Antibody Fv design against a DUF6894 domain-containing protein

The target is a DUF6894 domain-containing protein from Rhizobiaceae: MPHFYFNLVDHEGFSGGEEAYAFPDVATALVEAEIVLAEMALDGLPQGPLGRLEVEVLDEARVCVGKVSLELRRQIFP

The starting Fv, with its heavy chain (HC) and light chain (LC) each numbered sequentially: VH: EVKLVESGGGLVKPGGSLKLSCAASGFHFRTIYMSWVRQSPEKRLEWVAEVSKDDDSTYYPDTVTGRFTISRDNAKNILYLEMSSLRSEDTAMYYCTRTFYHKIINFYKTYWGQGTLVTVSA VL: DILLTQSPASLSASVGETVTITCRASENIRNNLAWYQQKQGKSPQLLVYNAKKLEEGVPSRFSGSGSDTQFSLKINTLQPEDFGTYYCQHHYSYPYTFGGGTKLEIK

In silico complex, binder last:
């Protein structure tokens, strides 16, 4: 089963875990990244009006094999 | 706005019991790790209990195991700490904390309430 | 249990100076370290998480560095509001222990 690393990209730059996690394929690893982003949005992140977070999925060689972005936009109508 | 408001502190004699409460608002209570951290009169900080977001598993250091019980009521958004067999060394300011933890991205951030004072003396 | 050793235990500095506080872990904790500031009569406040990441709203004169067993908190151009006590804490494994604190007094 292949292993993947996950990096959060935010306004402070990259941060990520030092452990790899096993998933059947890249598509399944990307679903997990989507779940993490949804949980962070539920916690009220990202803060401020720009509203964007990104998770990079890396293979065992630390090569980026996919990305998931979450962007929140609010519009208040008069 | 996130608020953590502790209550239930007070003066208690050695061997006594006390139940602390922490009312939480401004966040999704069920999706977050909750803990209690105490600060002694000497200003030393000690983590004393945690309840997990995933399965309500609880964790304690040896200093309080068997005497303290953390629990939460997700319907009321209240975190509890039941303390029994209290000793003078349990005298401290008790803080409720919430922690965002997402293991696969190694994201860990902790926020604190205002505290409630527990004094154990004869 | 992982022991966190902070140094110095206290220090005095003038407004405008730069200070560095250190935290040493007894085991490799990677980047699993946070820094807190506690002002007199208040609860601790998060400054830095994951060793180097600055919390939202914290002034850029604060910075965290280090990894594994050696960590530092640097405060550039000290301001009067920086007076207080600073703690490190790890979240690598239970129990989550704290450093003994560093009291910063501004002259």
């Amino acid at each position: 089963m292949p292993h993947f690393y996950f990096n959060l990209v935010d306004h402070e730059g990259f941060s990520g875990g030092e452990e790899a996690y096993a998933f059947p394929d890249v598509a399944t690893a990307l679903v997990e990244a989507e779940i993490v982003l949804a949980e962070m949005a539920l916690d009220g992140l990202p803060q401020g009006p720009l509203g964007r977070l990104e998770v990079e999925v890396l293979d065992e060689a630390r090569v980026c094999v996919g990305k998931v972005s979450l962007e929140l936009r609010r519009q208040i109508f008069p | 706005e996130v608020k953590l408001v502790e209550s239930g502190g007070g003066l208690v004699k050695p061997g006594g019991s006390l139940k602390l409460s922490c009312a939480a608002s401004g966040f999704h209570f069920r999706t977050i790790y909750m803990s209690w951290v105490r600060q002694s009169p000497e200003k030393r900080l000690e983590w004393v209990a945690e309840v997990s977001k995933d399965d309500d598993s609880t964790y304690y250091p040896d200093t309080v195991t068997g005497r303290f019980t953390i629990s939460r009521d997700n319907a009321k958004n209240i975190l509890y700490l039941e303390m029994s067999s209290l000793r003078s060394e349990d005298t401290a300011m008790y803080y409720c904390t919430r922690t965002f933890y997402h293991k696969i991205i190694n994201f860990y951030k902790t926020y604190w309430g205002q505290g409630t004072l527990v004094t154990v003396s004869a | 249990d992982i022991l966190l050793t902070q140094s110095p235990a206290s220090l005095s500095a003038s407004v405008g100076e730069t200070v560095t506080i250190t935290c040493r872990a007894s085991e490799n904790i990677r980047n699993n370290l946070a820094w807190y500031q506690q002002k007199q009569g208040k609860s601790p406040q998060l400054l830095v998480y994951n060793a180097k990441k600055l919390e939202e709203g914290v002034p850029s004169r604060f910075s965290g560095s280090g990894s594994d067993t050696q960590f530092s908190l640097k405060i550039n151009t000290l301001q009067p509001e920086d007076f207080g006590t600073y703690y490190c804490q790890h979240h690598y494994s239970y129990p989550y222990t704290f450093g003994g604190g560093t009291k910063l007094e501004i002259k």

All structures and effects here come from a prediction model, not from measurement, and real binding may differ.

1. Consider HC F100->Y with LC K53->Y. Does the pair raise, lower or preserve predicted binding? Result: It roughly preserves it. HC Y100 lies against target D43, as the phenylalanine did. LC Y53 trades a salt bridge with target D10 for contact with target F14, so that bridge seems dispensable here. The starting design remains the template, the best design so far.

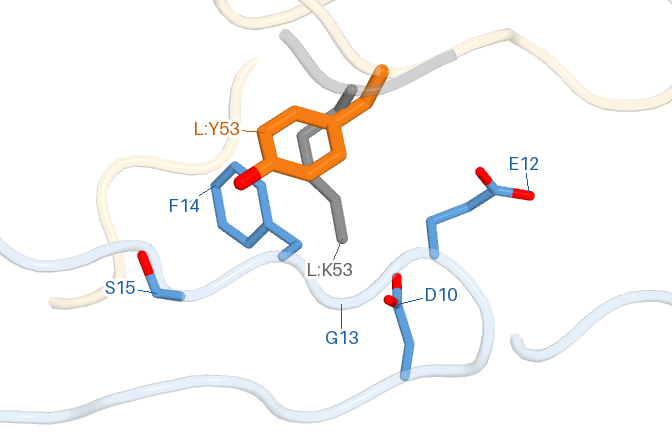
LC K53->Y near target D10 and F14, with the old side chain gray, the new one orange and target residues blue. Only one of the repeated predictions is pictured each time, with dashes for its possible hydrogen bonds; some don't hold up in repeat predictions, and the text doesn't count them.

2. What are HC K103->R, HC I105->V and LC K53->R likely to do to binding? Result: Likely enhance it. In CDR-H3, R103 hydrogen-bonds to and rests on target Y21, which the lysine only grazed. The smaller HC V105 keeps target F6, L8 and V36, loses M40 and V55, and gains N7 and a backbone hydrogen bond to S15. LC R53 retains the bridge to target D10 while hydrogen-bonding to the backbone of G13 and F14. Arginine's extra hydrogen-bond donors may help, but no change is isolated. All three enter the template.

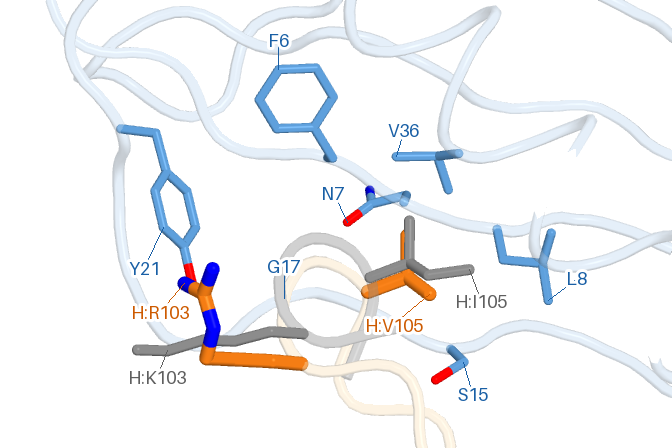
HC I105->V and HC K103->R with target F6, L8, S15 and Y21.

3. Does the variant with HC I104->T, HC K109->L and LC N31->S outperform the template in predicted binding? Result: No, it underperforms badly, and the model cannot place it reliably. HC I104 sat against target F6, Y21, E32 and V36, whereas the other two residues made little or no contact. A smaller, polar threonine on that largely nonpolar patch is the likeliest cause, though untested alone. The template stays.

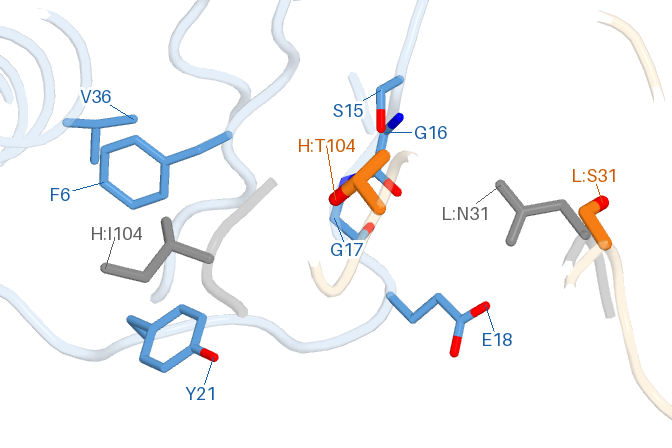
HC I104->T and LC N31->S, laid onto the template's pose, near target F6, E18, Y21 and V36.

4. Is predicted binding enhanced by HC V105->R? Result: No, it is greatly diminished, with no dependable pose. The valine nestled among target F6, N7, L8 and V36. This mostly hydrophobic site probably cannot accommodate a long, charged side chain, so valine is kept.

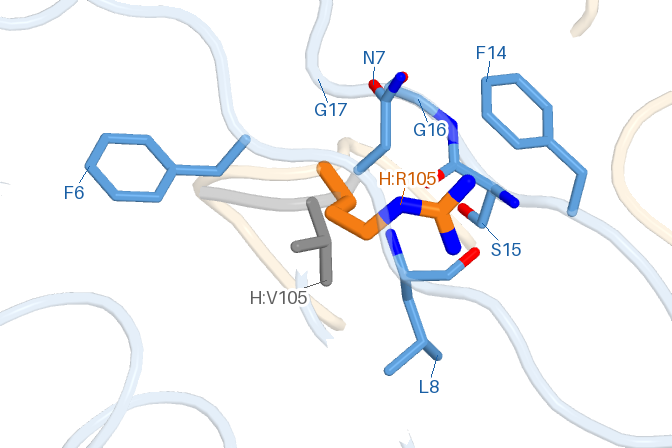
HC V105->R, laid onto the template's pose, near target F6, N7 and L8.

5. Should I expect HC N106->K with LC E55->K to leave binding intact, or change it? Result: Change it, for the worse, the model predicts. HC K106 gives up hydrogen bonds to target S15 and E18 for contact with G16 and G17 and a salt bridge to E19. LC K55 removes a like charge near target E12 but finds no steady partner. The pose shifts and HC R103 leaves target Y21, which may outweigh the better charge match. Neither change is kept.

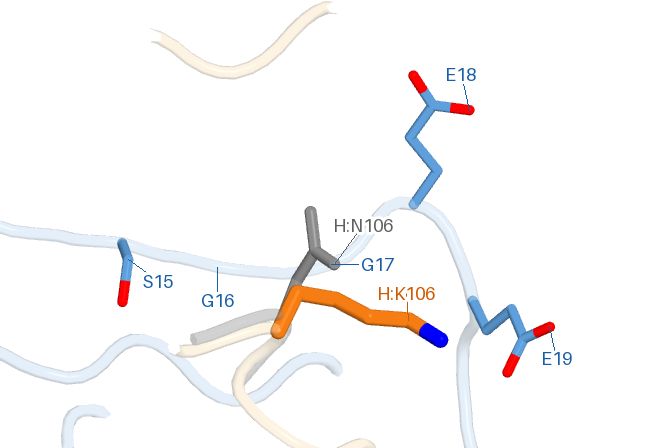
HC N106->K beside target S15 through E19.

6. Do HC V105->S, LC Y49->N and LC L54->G improve predicted binding, or are they a liability? Result: Together they are a severe liability, leaving the pose uncertain. Serine offers little nonpolar surface for the target F6 and L8 site that valine occupied. Framework residue LC Y49 had hydrogen-bonded to target E12, which LC L54 only brushed. The polar residue at HC 105 is a suspect, but the others may contribute. The template stands.

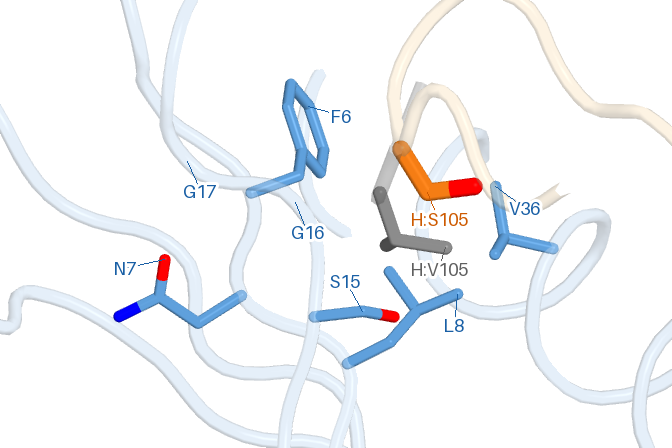
HC V105->S near target F6, L8 and V36.

7. Consider LC E56->R. Does it raise, lower or preserve predicted binding? Result: It preserves it, more or less. The glutamate made a backbone hydrogen bond to target E12, despite their like charges. Arginine instead reaches target D10, F14 and the G13 backbone. Meanwhile LC Y49, N50 and R53 lose contacts with this stretch of the target, so gains and losses may cancel. The template keeps glutamate.

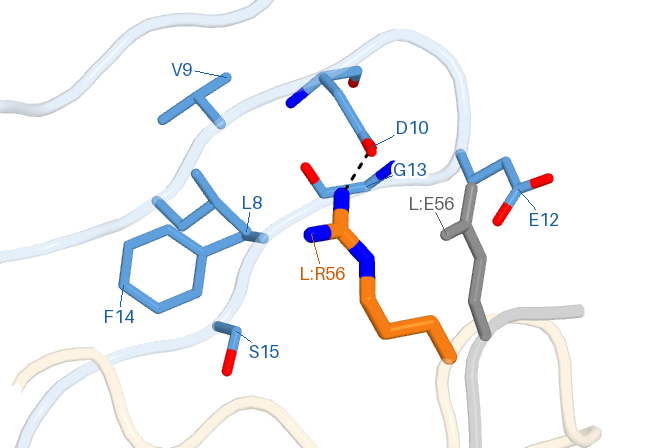
LC E56->R near target D10, G13 and F14, with the old binder laid onto the new pose.

8. What is HC T31->I likely to do to binding? Result: Likely enhance it. This CDR-H1 threonine had no steady contact in the template, while isoleucine settles against L42 on the target's helix. Added hydrophobic contact plausibly explains the gain, and the change joins the template.

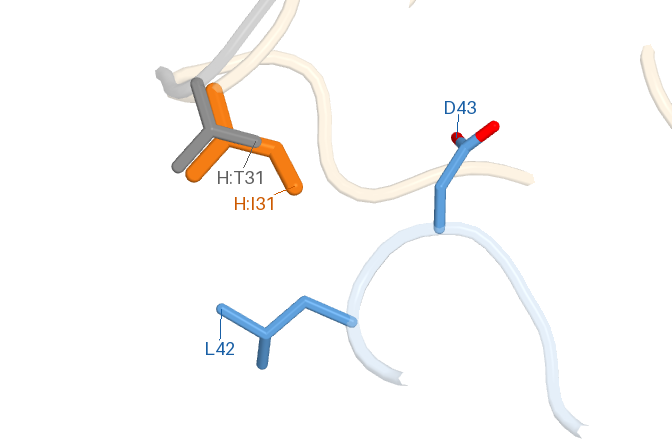
HC T31->I beside target L42 and D43.

9. Does the variant with HC I32->L, HC F100->V and HC H102->D outperform the template in predicted binding? Result: No, it falls far short and has no reliable pose. HC H102 touched target V36 and M40 and hydrogen-bonded to E39, which aspartate would probably repel. Valine may also be too short to replace HC F100 against target M40 and D43, a residue that HC I32 only skimmed. The blame cannot be divided, and all three are dropped.

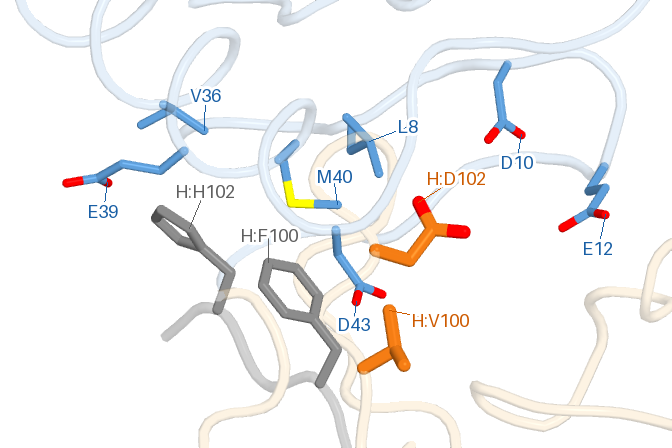
HC F100->V and HC H102->D, laid onto the template's pose, near target V36, E39, M40 and D43.

10. Is predicted binding enhanced by HC R103->W with LC R53->I? Result: No, it is sharply diminished. HC W103 rests on target Y21 but forfeits the bridge to E19 that arginine makes in this template. LC I53 touches target S15, losing D10, G13 and F14. HC R98 also loses its bridge to target D43. These combined losses may explain the drop, and both arginines stay.

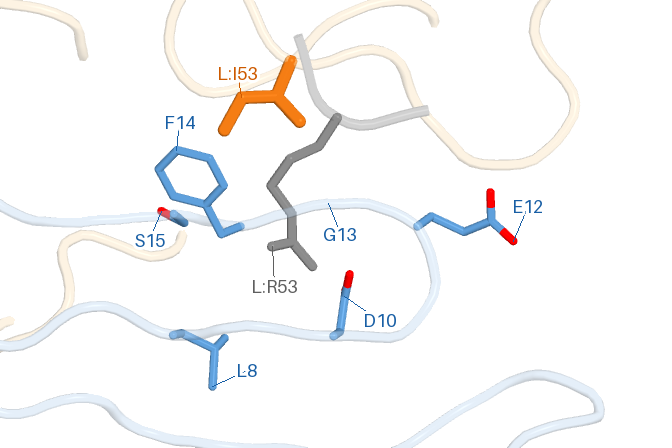
LC R53->I near target D10, G13, F14 and S15.

11. Should I expect HC F100->L with HC K109->R to leave binding intact, or change it? Result: Change it, for the better, in the prediction. HC L100 keeps target M40 and D43 and adds E39. HC 109, which by now bridges to target E12, switches as arginine to the side chain and backbone of D43 and leans on L45. HC K53 also regains a bridge to target E39. A closer fit along the helix may be responsible, and both changes enter the template with shared credit.

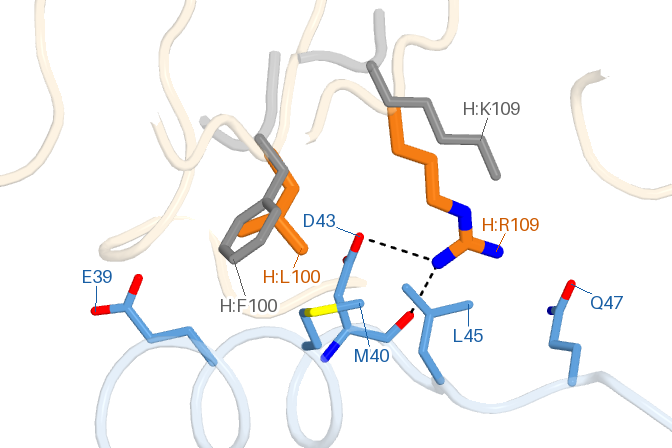
HC F100->L and HC K109->R near target E39, M40, D43 and L45, with the old binder laid onto the new pose.

12. Do HC S57->E and HC R103->E improve predicted binding, or are they a liability? Result: Neither; they are about neutral. HC 57 makes no steady contact either way. HC E103 maintains contact with target Y21 and adds a hydrogen bond to it, perhaps offsetting the like charge of target E19 nearby. Positive charge therefore seems optional at HC 103. The template is unchanged.

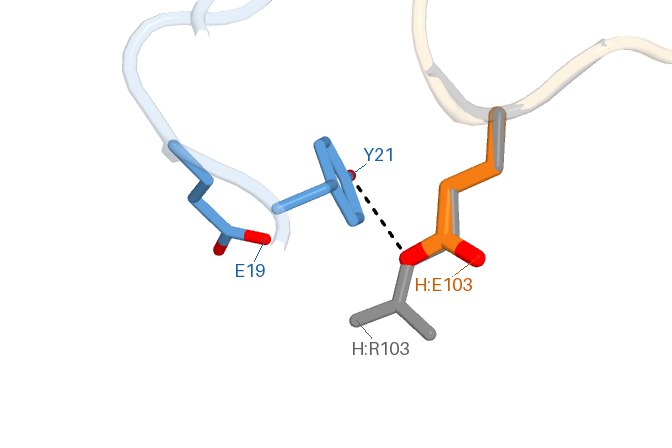
HC R103->E beside target E19 and Y21.

13. Consider HC I104->P, LC R30->Y and LC R53->H. Do they raise, lower or preserve predicted binding? Result: They lower it steeply, and no trustworthy pose emerges. Proline replaces the isoleucine covering target F6, Y21, E32 and V36, and could distort CDR-H3. The LC changes remove the arginines that bridged to target E19 and D10. Any of these could matter, and none is kept.

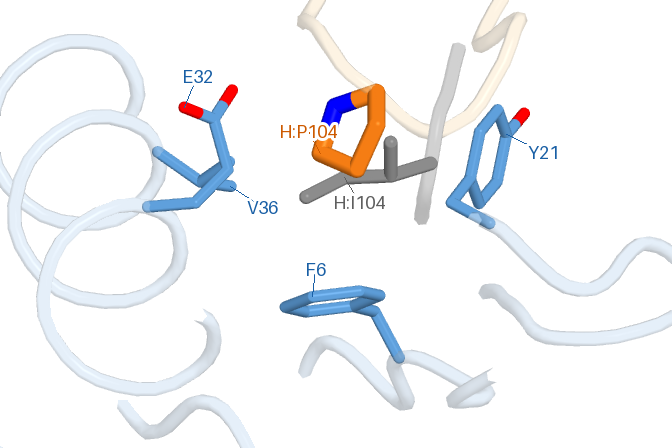
HC I104->P near target F6, Y21, E32 and V36.

14. What is LC R53->P likely to do to binding? Result: Likely diminish it greatly. Arginine bridged to target D10 and touched S15, whereas proline merely grazes F14. Since tyrosine lost that bridge without evident cost in round 1, proline's short reach or constrained CDR-L2 backbone probably matters too. Arginine stays.

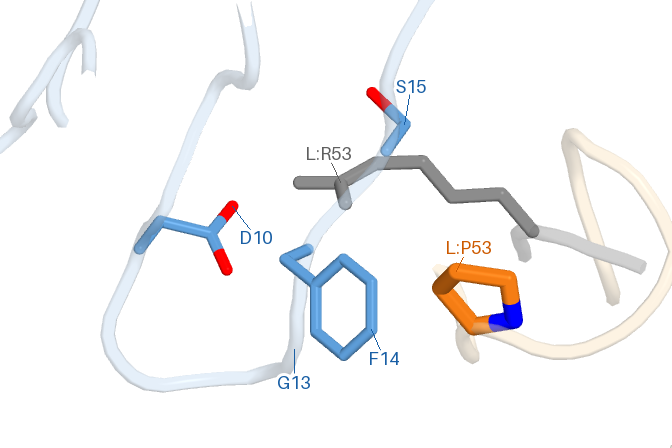
LC R53->P near target D10, F14 and S15.

15. Does the variant with HC K53->F and LC N50->H outperform the template in predicted binding? Result: No, it underperforms by a wide margin. LC H50 hydrogen-bonds to target S15, which asparagine scarcely reached. However, HC F53 loses the bridge to target E39 and finds no replacement, while HC L100 comes away from target E39 and M40. A looser hold on the helix is a plausible cause, though neither change is tested alone. Both are dropped.

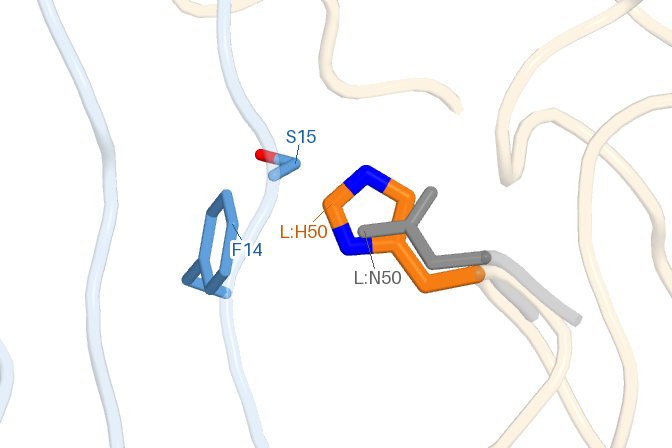
LC N50->H beside target F14 and S15, with the old binder laid onto the new pose.

The best design is the template from round 11, predicted to bind far better than the start and with a confidently modelled interface. It carries HC T31->I, F100->L, K103->R, I105->V and K109->R, plus LC K53->R.

Its sequence is: VH: EVKLVESGGGLVKPGGSLKLSCAASGFHFRIIYMSWVRQSPEKRLEWVAEVSKDDDSTYYPDTVTGRFTISRDNAKNILYLEMSSLRSEDTAMYYCTRTLYHRIVNFYRTYWGQGTLVTVSA VL: DILLTQSPASLSASVGETVTITCRASENIRNNLAWYQQKQGKSPQLLVYNAKRLEEGVPSRFSGSGSDTQFSLKINTLQPEDFGTYYCQHHYSYPYTFGGGTKLEIK

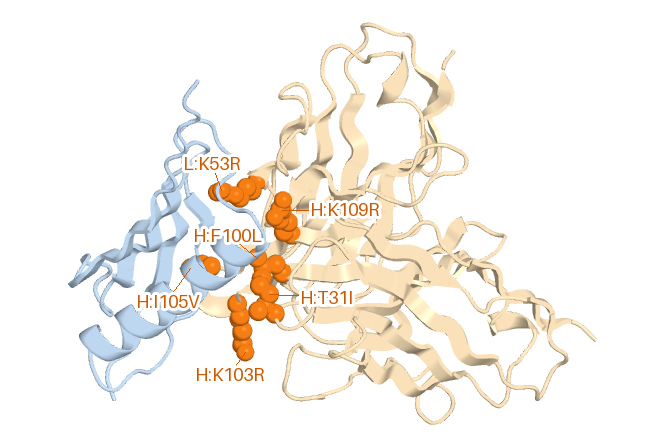
The final complex, with the target pale blue, the binder pale orange and side chains that differ from the start as orange spheres.

What does this target want from a binder? The predictions favor a hydrophobic CDR-H3 core: HC I104 on target F6, Y21 and V36, a compact nonpolar HC 105 on F6 and L8, and HC F107 on L8, M40 and L45. Along the target helix, they favor isoleucine at HC 31 against L42, leucine at HC 100 against M40, and HC H102 hydrogen-bonding to E39. Around this core, basic residues meet the target's acids: HC K53 with E39, HC R98 and R109 with D43, LC R30 with E19 and LC R53 with D10.

The predictions argue most directly against arginine at HC 105 and proline at LC 53. Combined changes also warn against serine at HC 105, threonine or proline at HC 104, aspartate at HC 102 and losing the lysine at HC 53. HC 103 and LC 56 tolerate either charge, and a new salt bridge does not by itself ensure better predicted binding.